Side-chain swaps in a nanobody against a helix-turn-helix protein

The target is a helix-turn-helix type 11 domain-containing protein from Sphingomonadaceae: MLSEIERIFPTNCNNVKIDIAAIVLARKNRSALFNEQYFTNKFWDIILLLYSHEINDLPIDSSAIAKQLEMSRTSVLRYLTALVNDDIVCAYDLKEEDCFDLARDNLSLTRRGFENAGIIVEQTRKIFSTIPAI

Starting nanobody, numbered sequentially along the chain: QVQLQESGGGLVQAGGSLRLSCAASGRTFDIYTMGWFRQAPGKEREFVAAVKLVADRTYNADSVKGRFTISRDNAKNTVSLQMNSLKPEDTAVYYCAAALRPSTDFSNFDYWGQGTQVTVSS

Predicted starting complex, target first:
Amino acid sequence: MLSEIERIFPTNCNNVKIDIAAIVLARKNRSALFNEQYFTNKFWDIILLLYSHEINDLPIDSSAIAKQLEMSRTSVLRYLTALVNDDIVCAYDLKEEDCFDLARDNLSLTRRGFENAGIIVEQTRKIFSTIPAI
Amino acid sequence: QVQLQESGGGLVQAGGSLRLSCAASGRTFDIYTMGWFRQAPGKEREFVAAVKLVADRTYNADSVKGRFTISRDNAKNTVSLQMNSLKPEDTAVYYCAAALRPSTDFSNFDYWGQGTQVTVSS
């Protein structure tokens, strides 16, 4: 029993090394997915929050975003306006006859925003989930 | 700018099975949800099933739950509807539909196929 465990999970003489080149390359490649300004803390936090809410099927509005990220409502609306203008964020449940109201409507990533964020999330997961999760 | 093409309709005996397919073409990257609706003669069009392409989450109408399964081909924007334990009440024209925006009530689909007839004989 013990020797079978040791055979399946052999001792690794090398510690997990941080591959700085892989991190730098990932940072260079992400600008093809989003404008580099969206990787500042506040923009990226909003994108990740919307990503998480979409995978959990939980609509969220600007007031809830402000509360969860501990941001002023005015600041959240400024960041969201930029994301809407770049087609990264859209309205959830917007009907054809309604005008989009960024301050009131539930929000989601667009299809493009969701898929591009997912690529980065998966790259991050792979970098941080190797070896220690065994 | 999205075109939808259904296939797989036909005549089947009650209790039988049938598989519908829908292929999307055109500007398919923007599709958020694909779904199936049906319309029996003299009745309103009704929701059958949908899948969100972003999260691969599926939804079924109560009337077909446990009998119909919507699925997506990972390689293409193609969805299928596997229909099992078919009843005469399932007789209808089945439409594929695509939405560019997320919705909780599946009332806001932007593109529609031509429809395919499904007939379930008793």

All structures and binding effects described here were computed, not measured.

The first mutant was F29G/Y59S. The nanobody's F29 had packed against target R112 and made a backbone hydrogen bond to R111, while its Y59 hydrogen-bonded to target D57. The mutant was predicted to bind more weakly and could not be placed reliably. Serine may be too short to reach D57, though the flexible glycine could also have contributed.

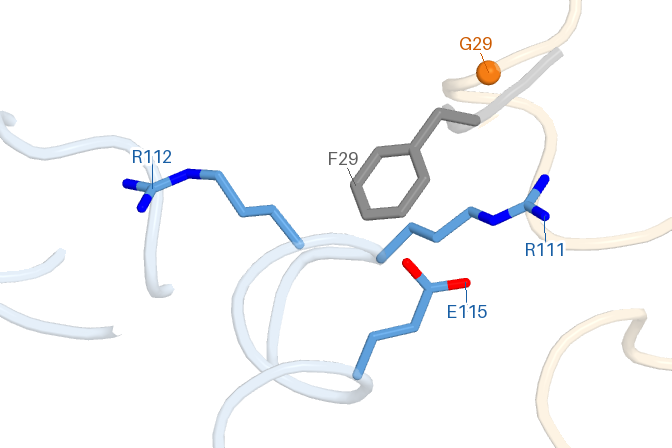
F29G near R111 and R112, with the old side chain gray, the new one orange and target residues blue. Here and below, any dashes link polar atoms that lie close in one sampled model; a bond that most other predictions lack is treated as absent in the text.

F29E/A55G changed F29 again, along with A55, which grazed target F114. Predicted binding stayed about the same, so the starting design remained the parent sequence. E29 only brushed target R111, and G55 still grazed F114. The ring at position 29 seemed dispensable.

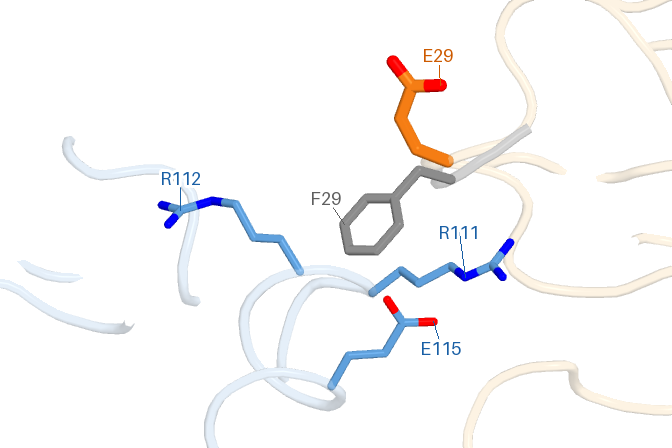
F29E beside target R111, R112 and E115.

In I31Q/K52E, the outgoing I31 had a backbone hydrogen bond to target R111, and K52 had salt bridges to target E54 and D57 plus a hydrogen bond to Y92. The modelled interface deteriorated sharply, leaving no dependable pose. Putting a negative charge between acidic residues was the likeliest cause, although I31Q was not tested alone.

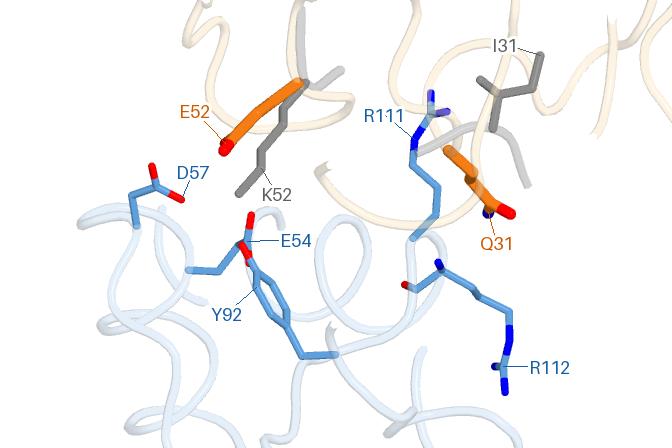
I31Q/K52E laid onto the parent's pose, with target E54, D57, Y92 and R111.

F29E/A55L/S103G revisited F29, by target R111 and R112, and A55, by F114. It also removed S103, which hydrogen-bonded to target D93. This mutant came out ahead in the prediction and became the parent sequence. L55 packed on F114, and G103 made a backbone-to-backbone hydrogen bond with target Y92, while P102 lost its own to D93. Since F29E had appeared in a neutral mutant, the gain probably came from leucine covering the aromatic ring, glycine letting CDR3 settle differently, or both.

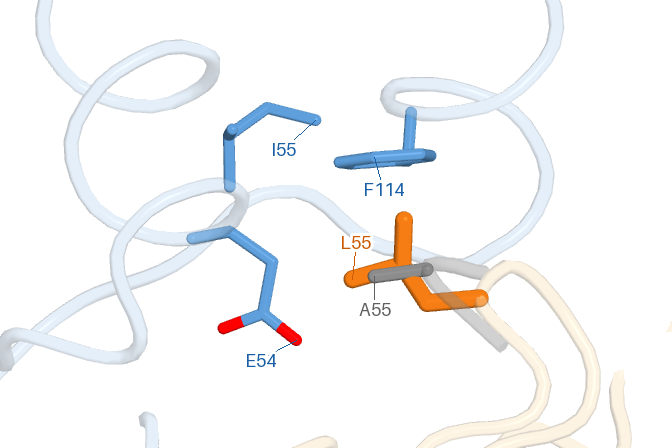
A55L beside target E54, I55 and F114.

Next came T28R/E29Y in CDR1, where T28 had a backbone hydrogen bond to target R111 and E29 lightly touched it. The prediction barely moved, and neither swap was kept. R28 retained the bond and Y29 the light touch, suggesting that these side chains mattered little.

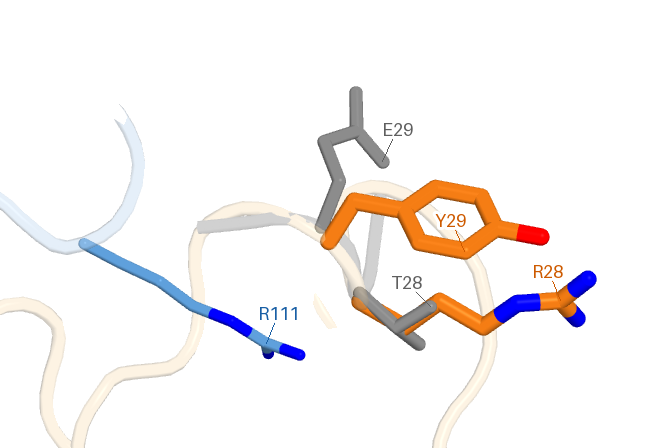
T28R/E29Y beside target R111.

L55Q/P102S/N108Q replaced residues that packed on the target: L55 on F114, P102 on Y92 and S108, and N108 on L94. The modelled interface was about as good as before, and the parent sequence stayed. Q55 and Q108 preserved their packing, Q55 hydrogen-bonded to target E54, and S102 to target E54 and S108. The new bonds may only have repaid the cost of stripping water from polar groups, or offset bonds lost at the nanobody's T28 and R57.

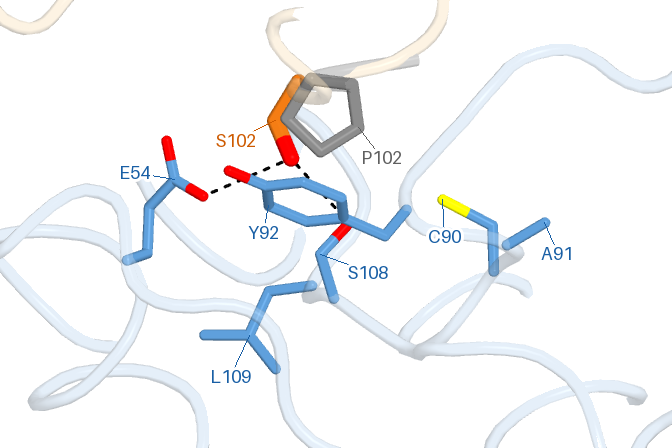
P102S among target E54, C90, Y92 and S108.

In D30E/L55G/T104S, D30 had sat near the like-charged target D87, L55 had covered F114, and T104 had skimmed D57, Y92 and D93. The swaps were predicted to weaken binding, and the nanobody's placement became uncertain. Lost packing on F114 was a plausible cause. Glycine had been tolerated in place of A55, but alanine had little packing to lose.

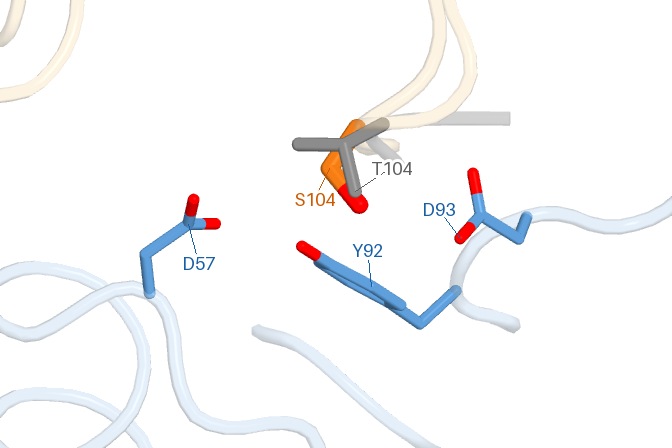
T104S near target D57, Y92 and D93.

K52S/T104S repeated the swap at the lightly engaged T104 and removed the lysine bridging target E54 and D57. It was predicted to bind much more weakly, with no trustworthy pose. Serine cannot supply lysine's charge or reach, so this again pointed to K52, though T104S may have shared the blame.

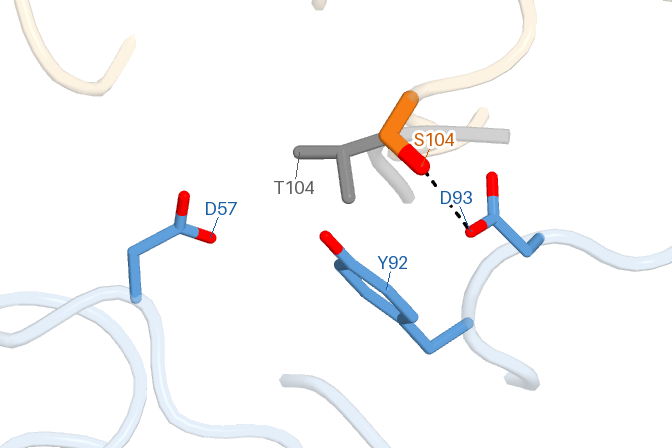
T104S with target D57, Y92 and D93.

I31T/G103Y changed residues that bonded through their backbones, I31 to target R111 and G103 to target Y92. It came out far behind in the prediction, without a settled binding position. A bulky tyrosine may not fit where the backbones meet, and threonine could have altered the shape of CDR1.

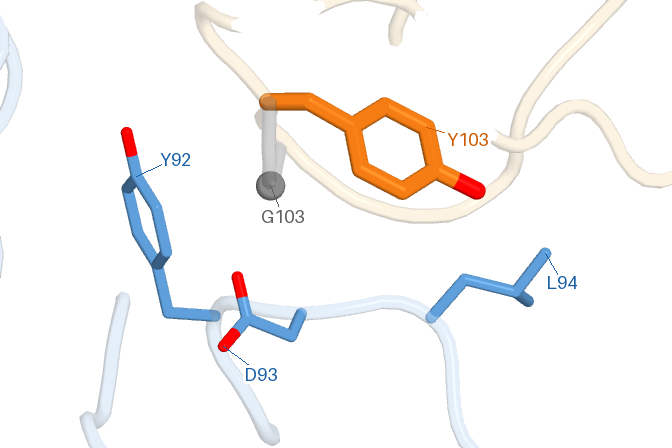
G103Y beside target Y92, D93 and L94.

R101G/S107G took out R101, which lay against target A91, D93 and L94, and S107, which had no steady contact. The modelled interface deteriorated badly and could not be defined with confidence. Arginine's packing was presumably lost, and the extra glycines may have loosened CDR3.

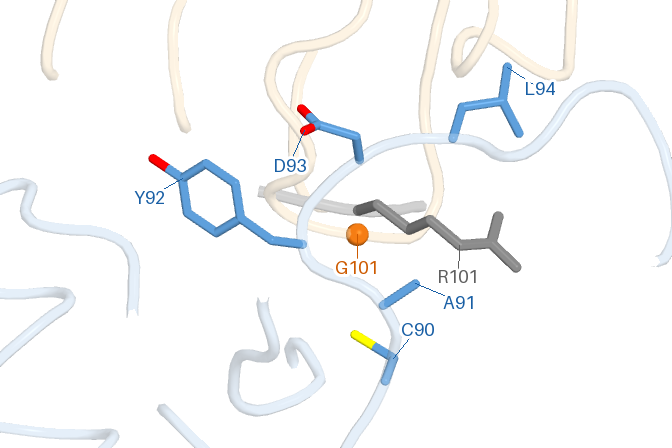
R101G laid onto the parent's pose, with target A91, D93 and L94.

In I31V/Y32D/T104A, I31 had its backbone bond to target R111 and T104 its light contacts around Y92. Y32 hydrogen-bonded to target E54 and packed on E54, T110 and R111. The swaps were predicted to weaken binding greatly, and no reliable pose emerged. Y32D was the main suspect, since it traded a broad ring for a negative charge beside E54.

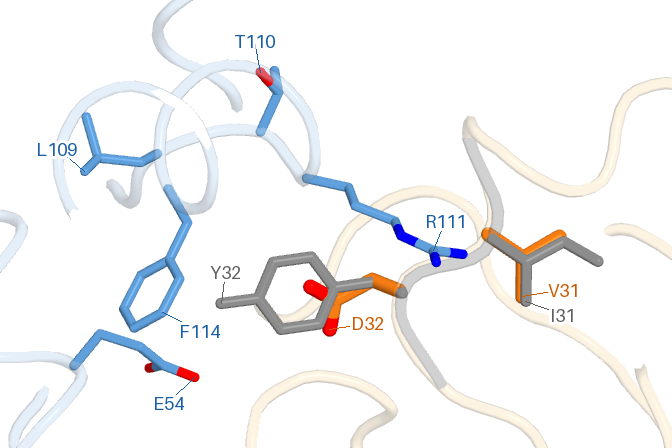
Y32D/I31V laid onto the parent's pose, with target E54, T110 and R111.

R101K/F109Y altered R101, resting on target A91, D93 and L94, and F109, which just reached L94. This mutant fell far behind in the prediction and lacked a credible pose. Lysine kept the charge, so arginine's flat guanidinium group may have mattered, or the added hydroxyl may have disturbed the loop. The contacts did not settle which.

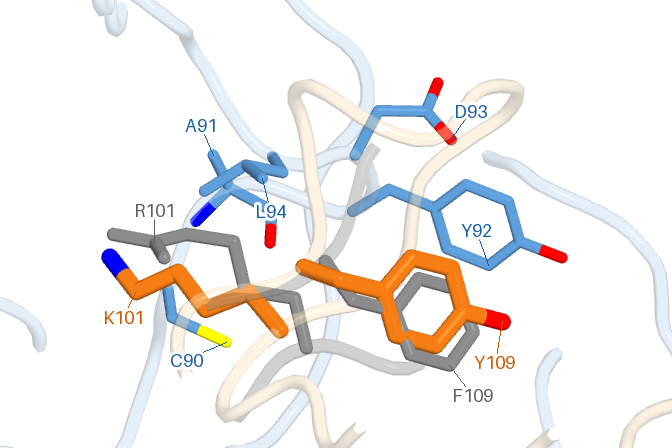
R101K/F109Y laid onto the parent's pose, with target A91, D93 and L94.

I31W/Y32R/D110Y replaced I31 at target R111, Y32 across E54, T110 and R111, and D110, which packed on target L94. Predicted binding was much weaker, with the docking position unresolved. Arginine might have paired with E54, but it would also have approached R111 and lacked tyrosine's ring. The new aromatics could have caused crowding too.

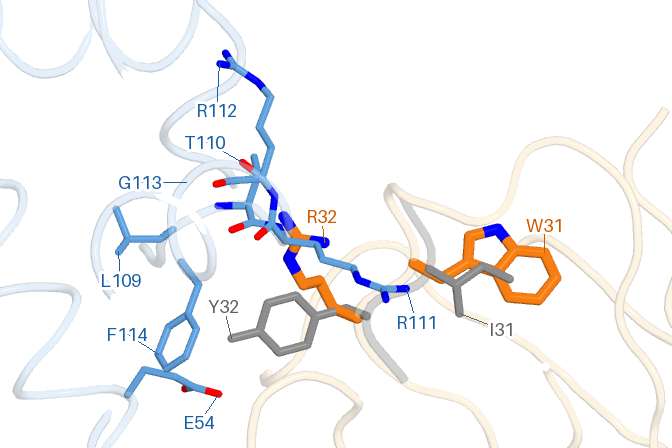
Y32R/I31W laid onto the parent's pose, with target E54, T110 and R111.

L100K/P102A changed L100, which had no steady target contact, and P102, which packed on target Y92 and S108. The modelled interface improved, making this the new parent sequence. K100 made no steady contact either, and A102 kept only the packing on Y92. Further along CDR3, S107 bonded to the backbone of target L94, and D105 packed against the like-charged target D93, while a few other contacts were lost. The contacts did not clearly explain the gain, though removing proline may have let the loop adjust.

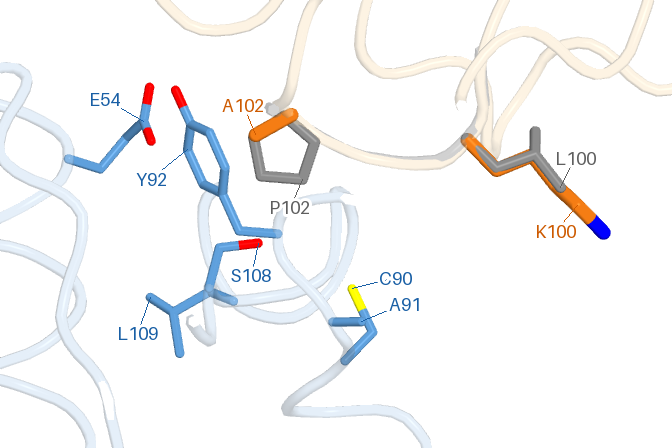
P102A/L100K near target C90, Y92 and S108.

D105N/N108S replaced that aspartate beside target D93, along with N108, which also packed on D93. The mutant was predicted to bind more tightly, and both swaps were kept. N105 stayed against D93 and gained a backbone hydrogen bond to it. The nanobody's S108 hydrogen-bonded to D93 and took over from S107 in bonding to the L94 backbone. Relief of charge repulsion and a well-placed hydroxyl probably helped, but their shares could not be separated.

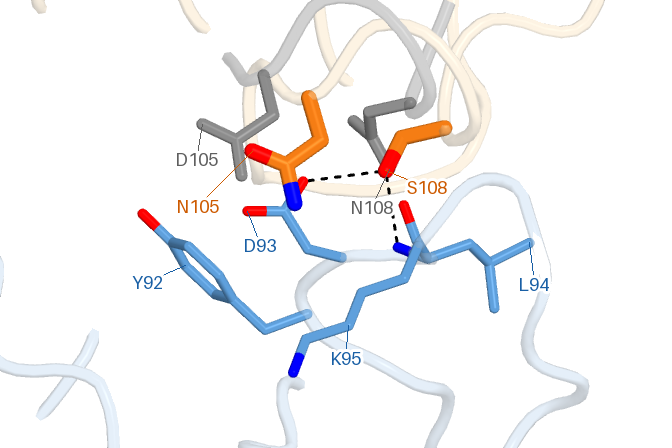
N108S/D105N beside target D93, L94 and K95.

The best design overall carried F29E/A55L/L100K/P102A/S103G/D105N/N108S. It came out far ahead of the start in the prediction, with a confidently modelled interface.

Its sequence: QVQLQESGGGLVQAGGSLRLSCAASGRTEDIYTMGWFRQAPGKEREFVAAVKLVLDRTYNADSVKGRFTISRDNAKNTVSLQMNSLKPEDTAVYYCAAAKRAGTNFSSFDYWGQGTQVTVSS

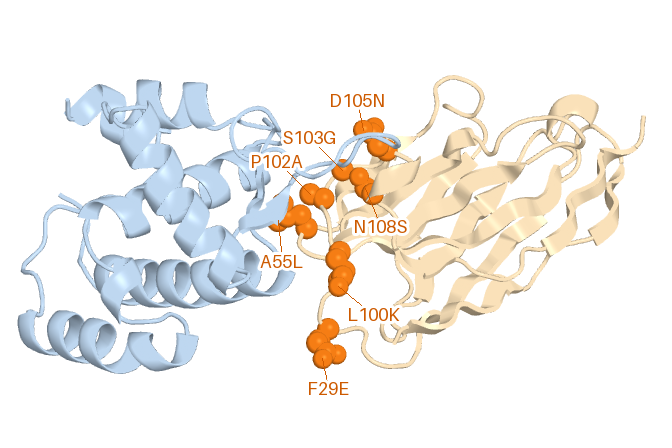
The final complex, with the target pale blue, the nanobody pale orange and side chains changed from the start as orange spheres.

Since the swaps came in groups, the lessons for single positions are inferences. At the target's acidic E54 and D57, the predictions favor positive charges and hydrogen-bond donors, supplied by the nanobody's K52, R57 and Y59. They also favor an aromatic Y32 lying across target E54, T110 and R111, and a side chain at 55 long enough to cover target F114, such as leucine or perhaps glutamine.

Along target Y92 to L94, the predictions favor R101 for packing, small residues at 102 and 103 that let the backbones meet, and neutral polar residues at 105 and 108. Positions 28 and 29 look fairly tolerant. I31 and T104 are safest left alone, although they only ever changed alongside other suspects. The swaps to avoid are those that put acids near target E54, D57 or D93, add bulk at nanobody position 103, or remove K52, Y32 or R101.